The target is secretion activator protein, with the sequence: MATFNEAFEGTSAHEGGYVNDPVDRGGETYRGIARVHHPEWTGWQRVDALRGKRGFPNSLDRDTGLQQAVAAFYKDAYWDRFQGDALPDQSVANELYDTAVNMGVRRAVRFLQSALNLLNRDQADYADLIVDGWFGDKTLATVTTLLHEDRSSDALVKLMNIQQGARYVEIMAGDSRQERFARGWIKRV

The starting design is a 63-residue minibinder: KSRSKDRREFRKEVRKLFERFPQKFRRAQRRNGKTNYKSILQLLEEFYDELKKAIRKYLRRRD

The two are predicted to dock like this:
Amino acid sequence: MATFNEAFEGTSAHEGGYVNDPVDRGGETYRGIARVHHPEWTGWQRVDALRGKRGFPNSLDRDTGLQQAVAAFYKDAYWDRFQGDALPDQSVANELYDTAVNMGVRRAVRFLQSALNLLNRDQADYADLIVDGWFGDKTLATVTTLLHEDRSSDALVKLMNIQQGARYVEIMAGDSRQERFARGWIKRV
Amino acid sequence: KSRSKDRREFRKEVRKLFERFPQKFRRAQRRNGKTNYKSILQLLEEFYDELKKAIRKYLRRRD
Repeated sequence: MATFNEAFEGTSAHEGGYVNDPVDRGGETYRGIARVHHPEWTGWQRVDALRGKRGFPNSLDRDTGLQQAVAAFYKDAYWDRFQGDALPDQSVANELYDTAVNMGVRRAVRFLQSALNLLNRDQADYADLIVDGWFGDKTLATVTTLLHEDRSSDALVKLMNIQQGARYVEIMAGDSRQERFARGWIKRV
Repeated sequence: KSRSKDRREFRKEVRKLFERFPQKFRRAQRRNGKTNYKSILQLLEEFYDELKKAIRKYLRRRD
């Protein structure tokens, strides 16, 4: 079964450090978690305890409890919403997680469902899923069936990744200031 | 401006790729069935190549 830690360590979306520029509208942020949006996140107690002490903010990266709180935040907000622990393939889970943290869980699950439908051999292997972005037992069962039939996740992951790239293209085409996402995607593929 | 024209041409090129791909993919599946997984992967790699070329052309890849 897939493991969260492999997906978490392989995704760069939460590699940012500590930021708290008073003139910055984003406010206090650690590893992509903004205090203005998540003021009750328990990791802030650890941040507050280290603020003003020797080594701050670099000392945050060495606080094991804070790193555990960061991982727990992302697991709860993203990985658990597509039943990541129940997925039978790490590459599928990694692709879902990467898309989910960058552009949302609903979109990530829709990309999976659309890709599964394209691979069902005109519904011979399994019926088309409703592409609704809700990861339920039918979606999980369909992933399992595909892996049994194809004995590989390569085609599925590639189709999911193509849709991720297409979304970055849409973002860039709508706002040229957002070119960095398409540039990043093209480097990975 | 030339950027606006370039962006409009880019959108059109990418849209054509995504409009044609599902049809090509379904045709390949029907002809080959599930026993020709290699042909499906080859079609996916060709699509990746075309999409990467379109994106690089638009971004004006730096040397």

All structures and outcomes described here come from a structure prediction model, not from measurement, and real binding may differ.

## Design 1: R7→W

Once R7→W is in the binder's first helix, affinity is predicted to be lower. The mutation exchanges a flexible, positive side chain for a large aromatic one. Neither version can be placed reliably on the target, so contacts cannot explain the difference. The starting sequence is kept.

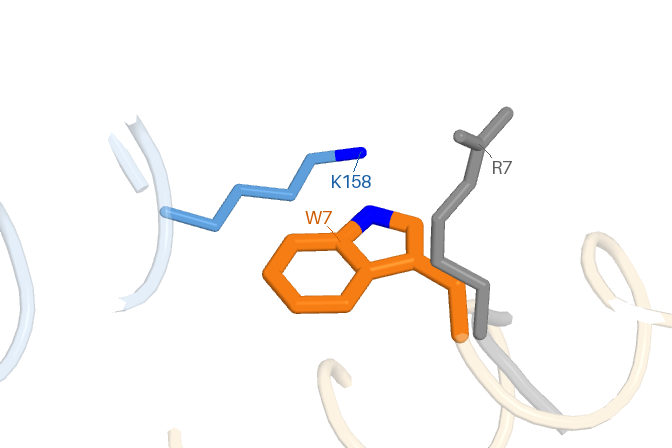
R7→W near target K158, with the old binder overlaid on the new pose, the old side chain in gray, the new one in orange and the target in blue. Each close-up shows one of several predicted models, with close polar atoms joined by dashes; the text goes by what most predictions agree on, which may be fewer bonds.

## Design 2: L59→F

It is through L59→F, late in the second helix, that the binder is modified, and its predicted affinity falls. Phenylalanine is also hydrophobic, but larger and flatter than leucine. The binding mode remains uncertain, leaving the cause unknown, and the mutation is dropped.

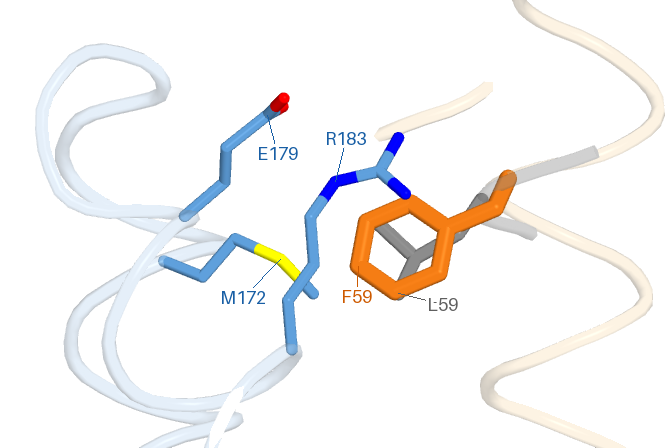
L59→F beside target M172, E179 and R183.

## Design 3: L41→I

For binding to the target, L41→I in the second helix is computed to be favorable. The binder now takes a well-defined position, with I41 against target D154, A155 and K158. Isoleucine branches closer to the backbone than leucine and may fit this surface better, though there are no reliable earlier contacts for comparison. This becomes the best design so far.

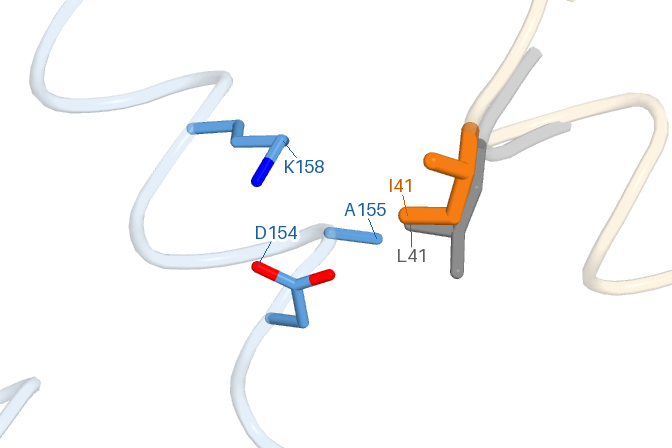
L41→I with target D154, A155 and K158.

## Design 4: F10→W, K34→I and Y48→G

The binder is changed by F10→W, K34→I and Y48→G. What follows for binding is a predicted impairment. Beforehand, binder F10 rests on target V169, M172 and A173, K34 forms salt bridges with target D125 and E149, and Y48 lies against target K158, I162, W185 and V189. Afterward, the placement is uncertain. A crowded ring, lost charge pairing or a helix loosened by glycine could each be responsible, and none of the mutations is kept.

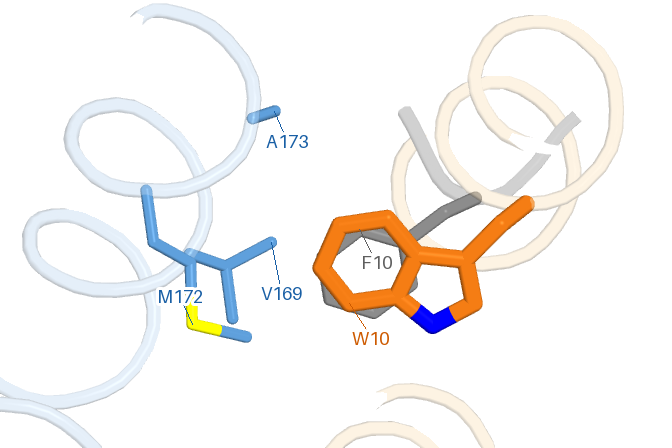
F10→W next to target V169, M172 and A173.

## Design 5: R7→W and F47→W

R7→W and F47→W are tried together, and binding drops sharply, according to the model. In the best design so far, R7 hydrogen-bonds to the backbone of target A173, while F47 in the second helix touches target I162. With both tryptophans, no dependable complex emerges. Their bulk may be hard to accommodate, although their effects cannot be separated. Both are discarded.

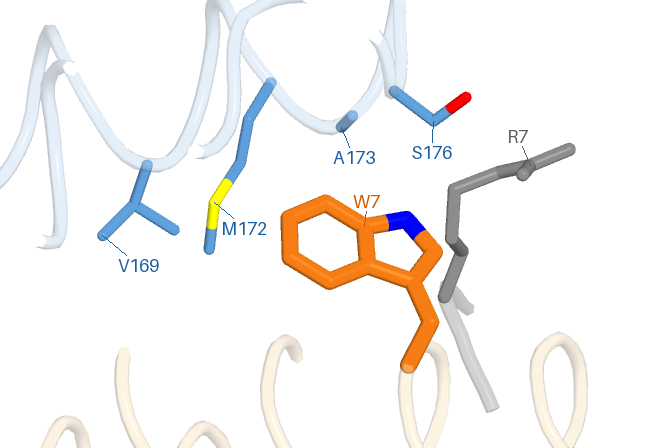
R7→W with target V169, M172, A173 and S176.

## Design 6: Q29→R and Y37→F

With Q29→R and Y37→F in the sequence, affinity is expected to be much lower. Q29 in the binder's first helix originally leans on target R121, and Y37 in the second hydrogen-bonds to target S152 and the backbone of A155. The mutant has no clear binding mode. Removing the tyrosine hydroxyl plausibly costs those bonds, but the added charge at position 29 may also contribute. Neither mutation is retained.

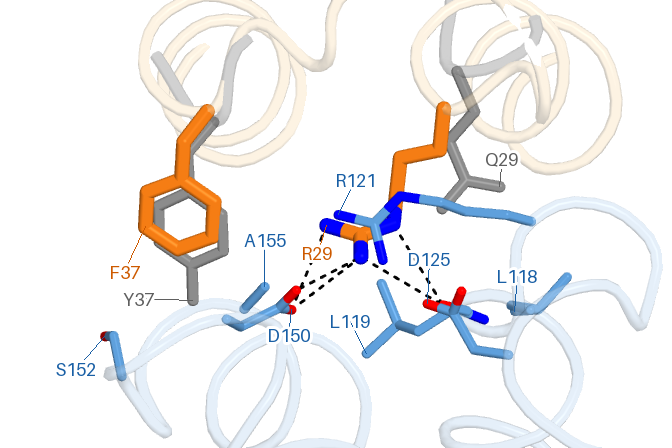
Y37→F and Q29→R among target L119, R121, D150, S152 and A155.

## Design 7: F25→R and L59→I

The binder is modified through F25→R and L59→I, and its modelled affinity falls steeply. Binder F25, in the first helix, normally covers target L118, L119 and L159, and L59 meets target M172, E179 and R183. The new complex is too uncertain to read. Placing a charge among leucines is a likely penalty, though the altered branching at position 59 could matter too. The best design so far still carries only L41→I.

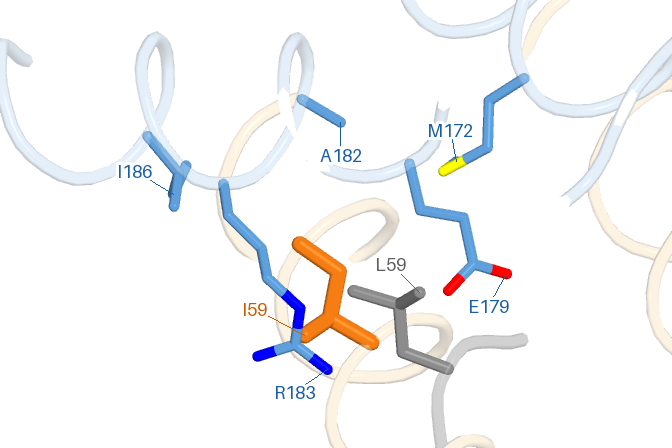
L59→I near target M172, E179, A182, R183 and I186.

## Design 8: F25→I and Y48→D

Against this target, the pairing of F25→I and Y48→D is predicted to be strongly favorable. Binder I25 keeps hydrophobic contact with target L118 and L159. D48 gives up the tyrosine's hydrogen bonds to target N161 and the K158 backbone, and its reach to W185 and V189, but stays against I162 and forms a salt bridge with K158.

Elsewhere, binder R11 pairs with target E170, and binder F21 and L51 meet target I162 as F47 leaves it. Smaller side chains and complementary charges may let the helices settle more comfortably, though neither mutation can be credited alone. Both are carried forward.

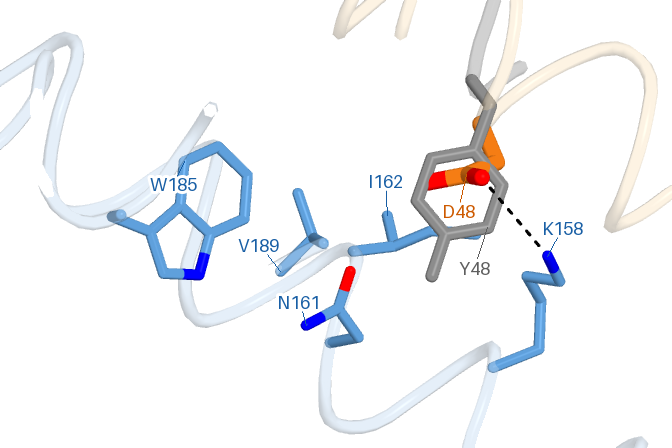
Y48→D with target K158, N161, I162, W185 and V189.

## Design 9: R7→Y and G33→L

R7→Y and G33→L alter the binder's first helix and connecting loop. The computed consequence is weaker binding. Y7 still touches target A173 but lacks arginine's hydrogen bond to its backbone. G33 only grazes target R121, and L33 finds no lasting partner. The salt bridge from binder R11 to target E170 also disappears, so polar contacts seem to be lost for little return. The pair is set aside.

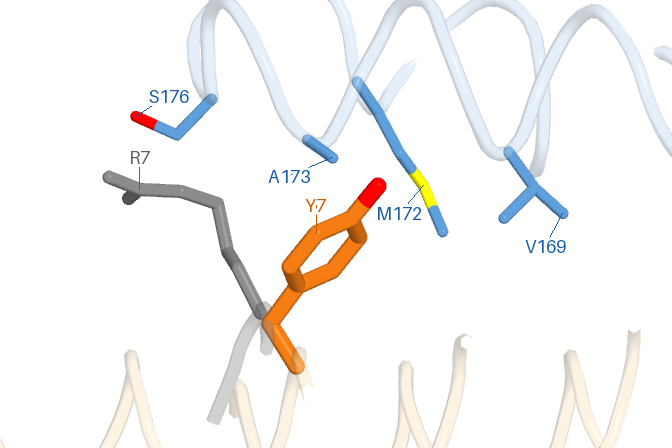
R7→Y beside target V169, M172, A173 and S176.

## Design 10: R30→Y, Y37→D and R56→F

When R30→Y, Y37→D and R56→F are tried, binding drops in the model. Binder position 30 loses its salt bridge with target D122, position 37 disengages from target D150, S152 and A155, and F56 only brushes target I186, where arginine sits closely. Aspartate is probably too short to replace tyrosine and may be repelled by D150, but all three positions lose contact. The best design so far is unchanged.

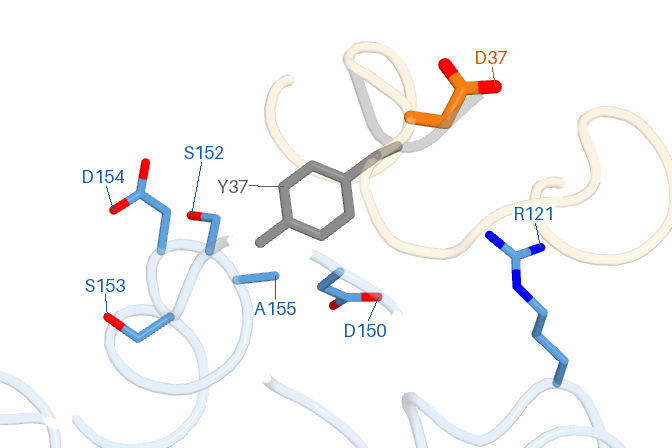
Y37→D near target R121, D150, S152 and A155.

## Design 11: Y37→H

Once Y37→H alone is in place, predicted affinity is lower. The histidine hydrogen-bonds to target R121 and D150, but lacks tyrosine's contacts with S152 and A155, and binder R11 parts from target E170. The longer tyrosine appears to suit this site by offering both a packing surface and a hydroxyl that reaches the target backbone. Y37 stays.

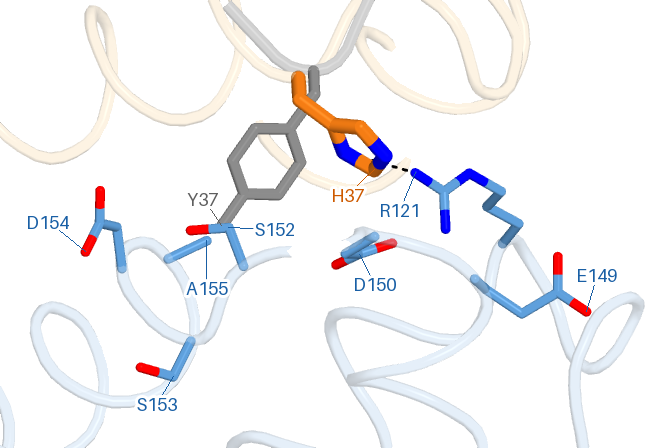
Y37→H with target R121, D150, S152 and A155.

## Design 12: Q29→K, R30→K and L44→R

It is through Q29→K, R30→K and L44→R that the binder is next modified, and its expected affinity falls greatly. Before the change, binder Q29 hydrogen-bonds to the target backbone at L118, L119 and R121, R30 pairs with target D122, and L44 nestles against target A155, K158 and I162. No reliable arrangement remains. Burying arginine beside the positive K158 is a plausible cause, though the two new lysines may share responsibility. All three are rejected.

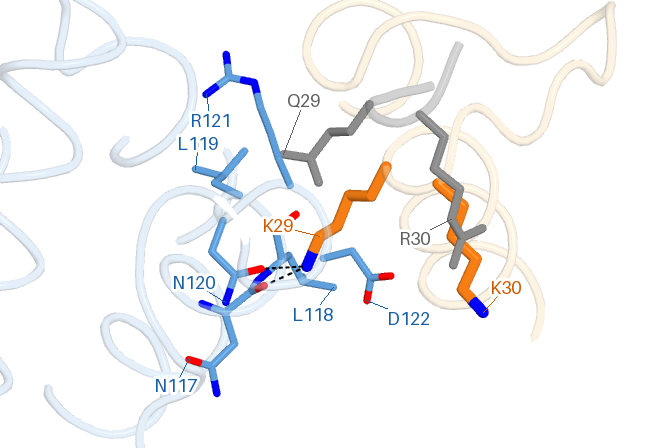
Q29→K and R30→K along target residues N117 to D122.

## Design 13: L59→F

On the best design so far, L59→F by itself is computed to be highly unfavorable for binding. Binder L59 sits among target M172, E179, A182 and R183, with a backbone hydrogen bond to R183. With phenylalanine, the model can no longer place the binder with confidence. The ring may fit poorly in this particular sequence context, and leucine is retained.

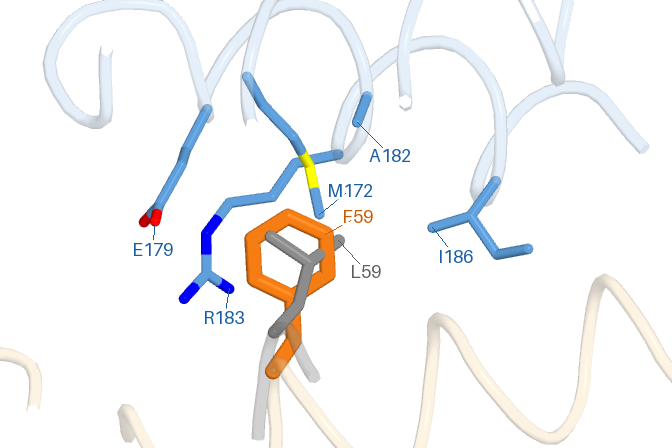
L59→F among target M172, E179, A182, R183 and I186.

## Design 14: R7→K, D48→Q and L59→F

The binder is changed by R7→K, D48→Q and L59→F. What follows is an enhancement of predicted binding. K7 preserves the hydrogen bond to the backbone of target A173. Q48 loses the salt bridge with target K158 but remains on I162. F59 keeps leucine's packing partners and adds target I186, although the hydrogen bond to R183 is gone.

Nearby, binder F47 and L51 regain target I162 and W185, respectively, and K52 hydrogen-bonds to the backbone of target V189. Since L59→F alone is unfavorable, one or both companion mutations may let the second helix adjust to the ring. All three enter the best design so far.

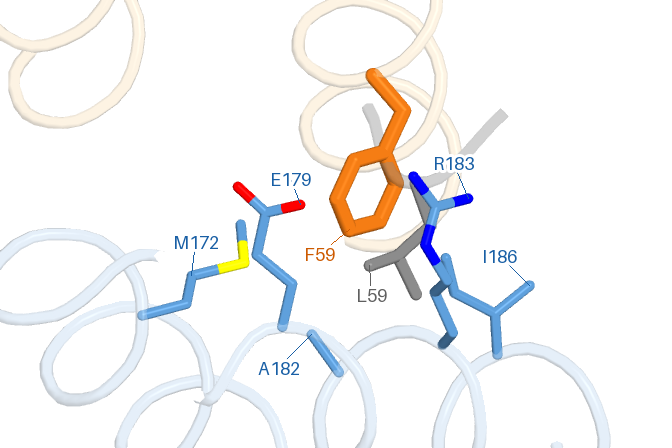
L59→F with target M172, E179, A182, R183 and I186.

## Design 15: Q29→R

Q29→R is tried alone, and modelled binding drops. Arginine gains salt bridges with target D125 and D150 and keeps the hydrogen bond to the L119 backbone. However, the bond to the target L118 backbone is lost, as is binder P22's contact with L118. A close fit here may be worth more than added charge pairs, though the contacts do not settle the matter. Q29 is kept.

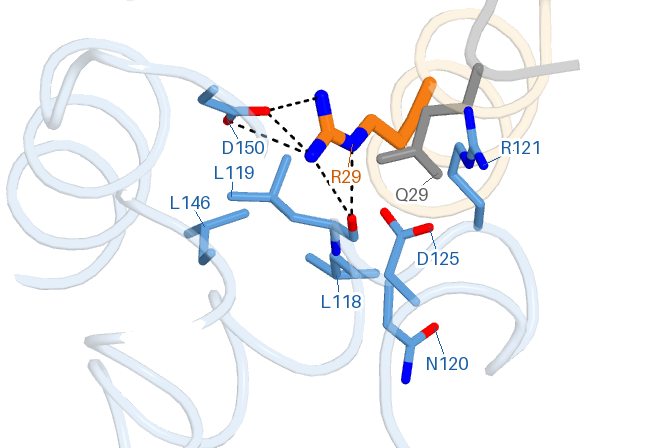
Q29→R beside target L118, L119, R121, D125 and D150.

## Design 16: R30→P and F59→Y

Once R30→P and F59→Y are introduced, affinity is predicted to be far lower. Binder R30 supplies the salt bridge to target D122, and F59 occupies the site around target M172 and I186, whereas the mutant has no trustworthy placement. Proline removes the charge and may distort the end of the first helix, while the tyrosine hydroxyl may be costly to bury. Neither is adopted.

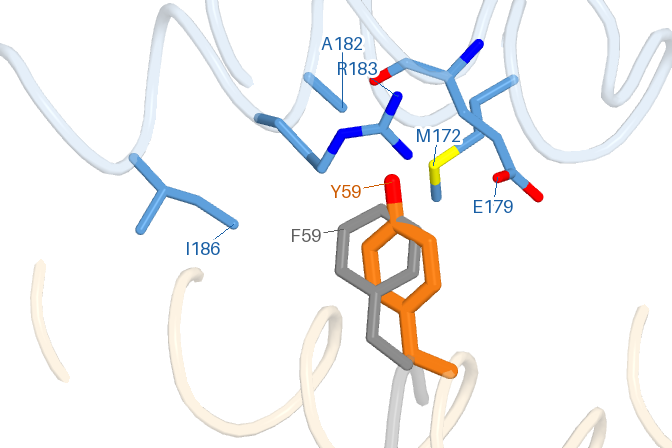
F59→Y near target M172, E179, A182, R183 and I186.

## Design 17: K7→Y, N36→Q and Q48→Y

The binder is modified through K7→Y, N36→Q and Q48→Y, and its computed affinity falls sharply. In the best design so far, K7 bonds to the backbone of target A173, Q48 touches target I162, and N36 has no consistent partner on the target. The new binding mode is unresolved. The result agrees with earlier signs against aromatic residues at positions 7 and 48, without isolating either, and the mutations are dropped.

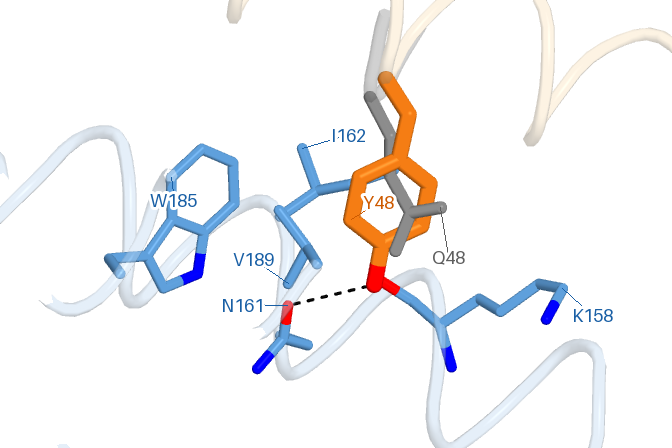
Q48→Y with target K158, N161, I162, W185 and V189.

## What the predictions favor

The best design overall is design 14, predicted to bind far better than the start and with a confidently modelled interface. It carries R7→K, F25→I, L41→I, Y48→Q and L59→F.

Its sequence is: KSRSKDKREFRKEVRKLFERFPQKIRRAQRRNGKTNYKSIIQLLEEFQDELKKAIRKYFRRRD

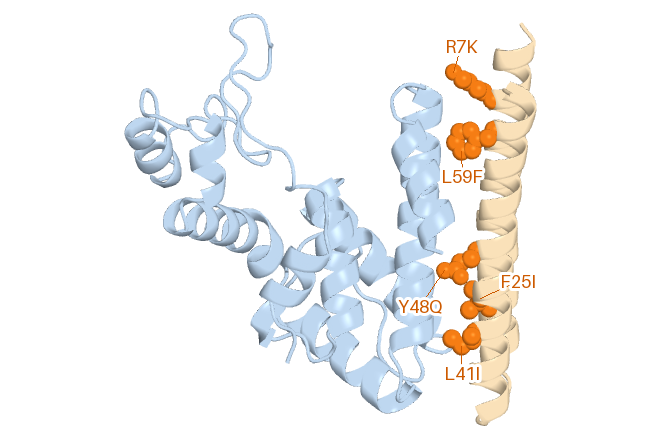
The final complex, with the target in pale blue, the binder in pale orange and side chains that differ from the start as orange spheres.

The predictions favor a binder whose two helices present a continuous hydrophobic face. On the first, F10 covers target V169 and M172, F18 meets target I162 and A166, and I25 rests on target L118. On the second, I41 and L44 lie against target A155 and K158, while L51, I55 and F59 cover the region around target W185 and I186. Phenylalanine at 59 is favored only alongside K7 and Q48, and leucine is preferred in the other contexts tried.

Around this face, the favored polar residues are lysine or arginine at 7 for the backbone of target A173, glutamine at 29 for the backbone of target L118 and L119, and tyrosine at 37 for target S152 and A155. Binder R30 and R62 complement target D122 and E179. Position 48 fares best in designs with aspartate or glutamine.

The predictions argue against arginine at 29, histidine at 37 and aromatic residues at 7. With less certainty, because the mutations come in combinations, they also disfavor arginine at the hydrophobic positions 25 and 44, proline at 30 and glycine at 48.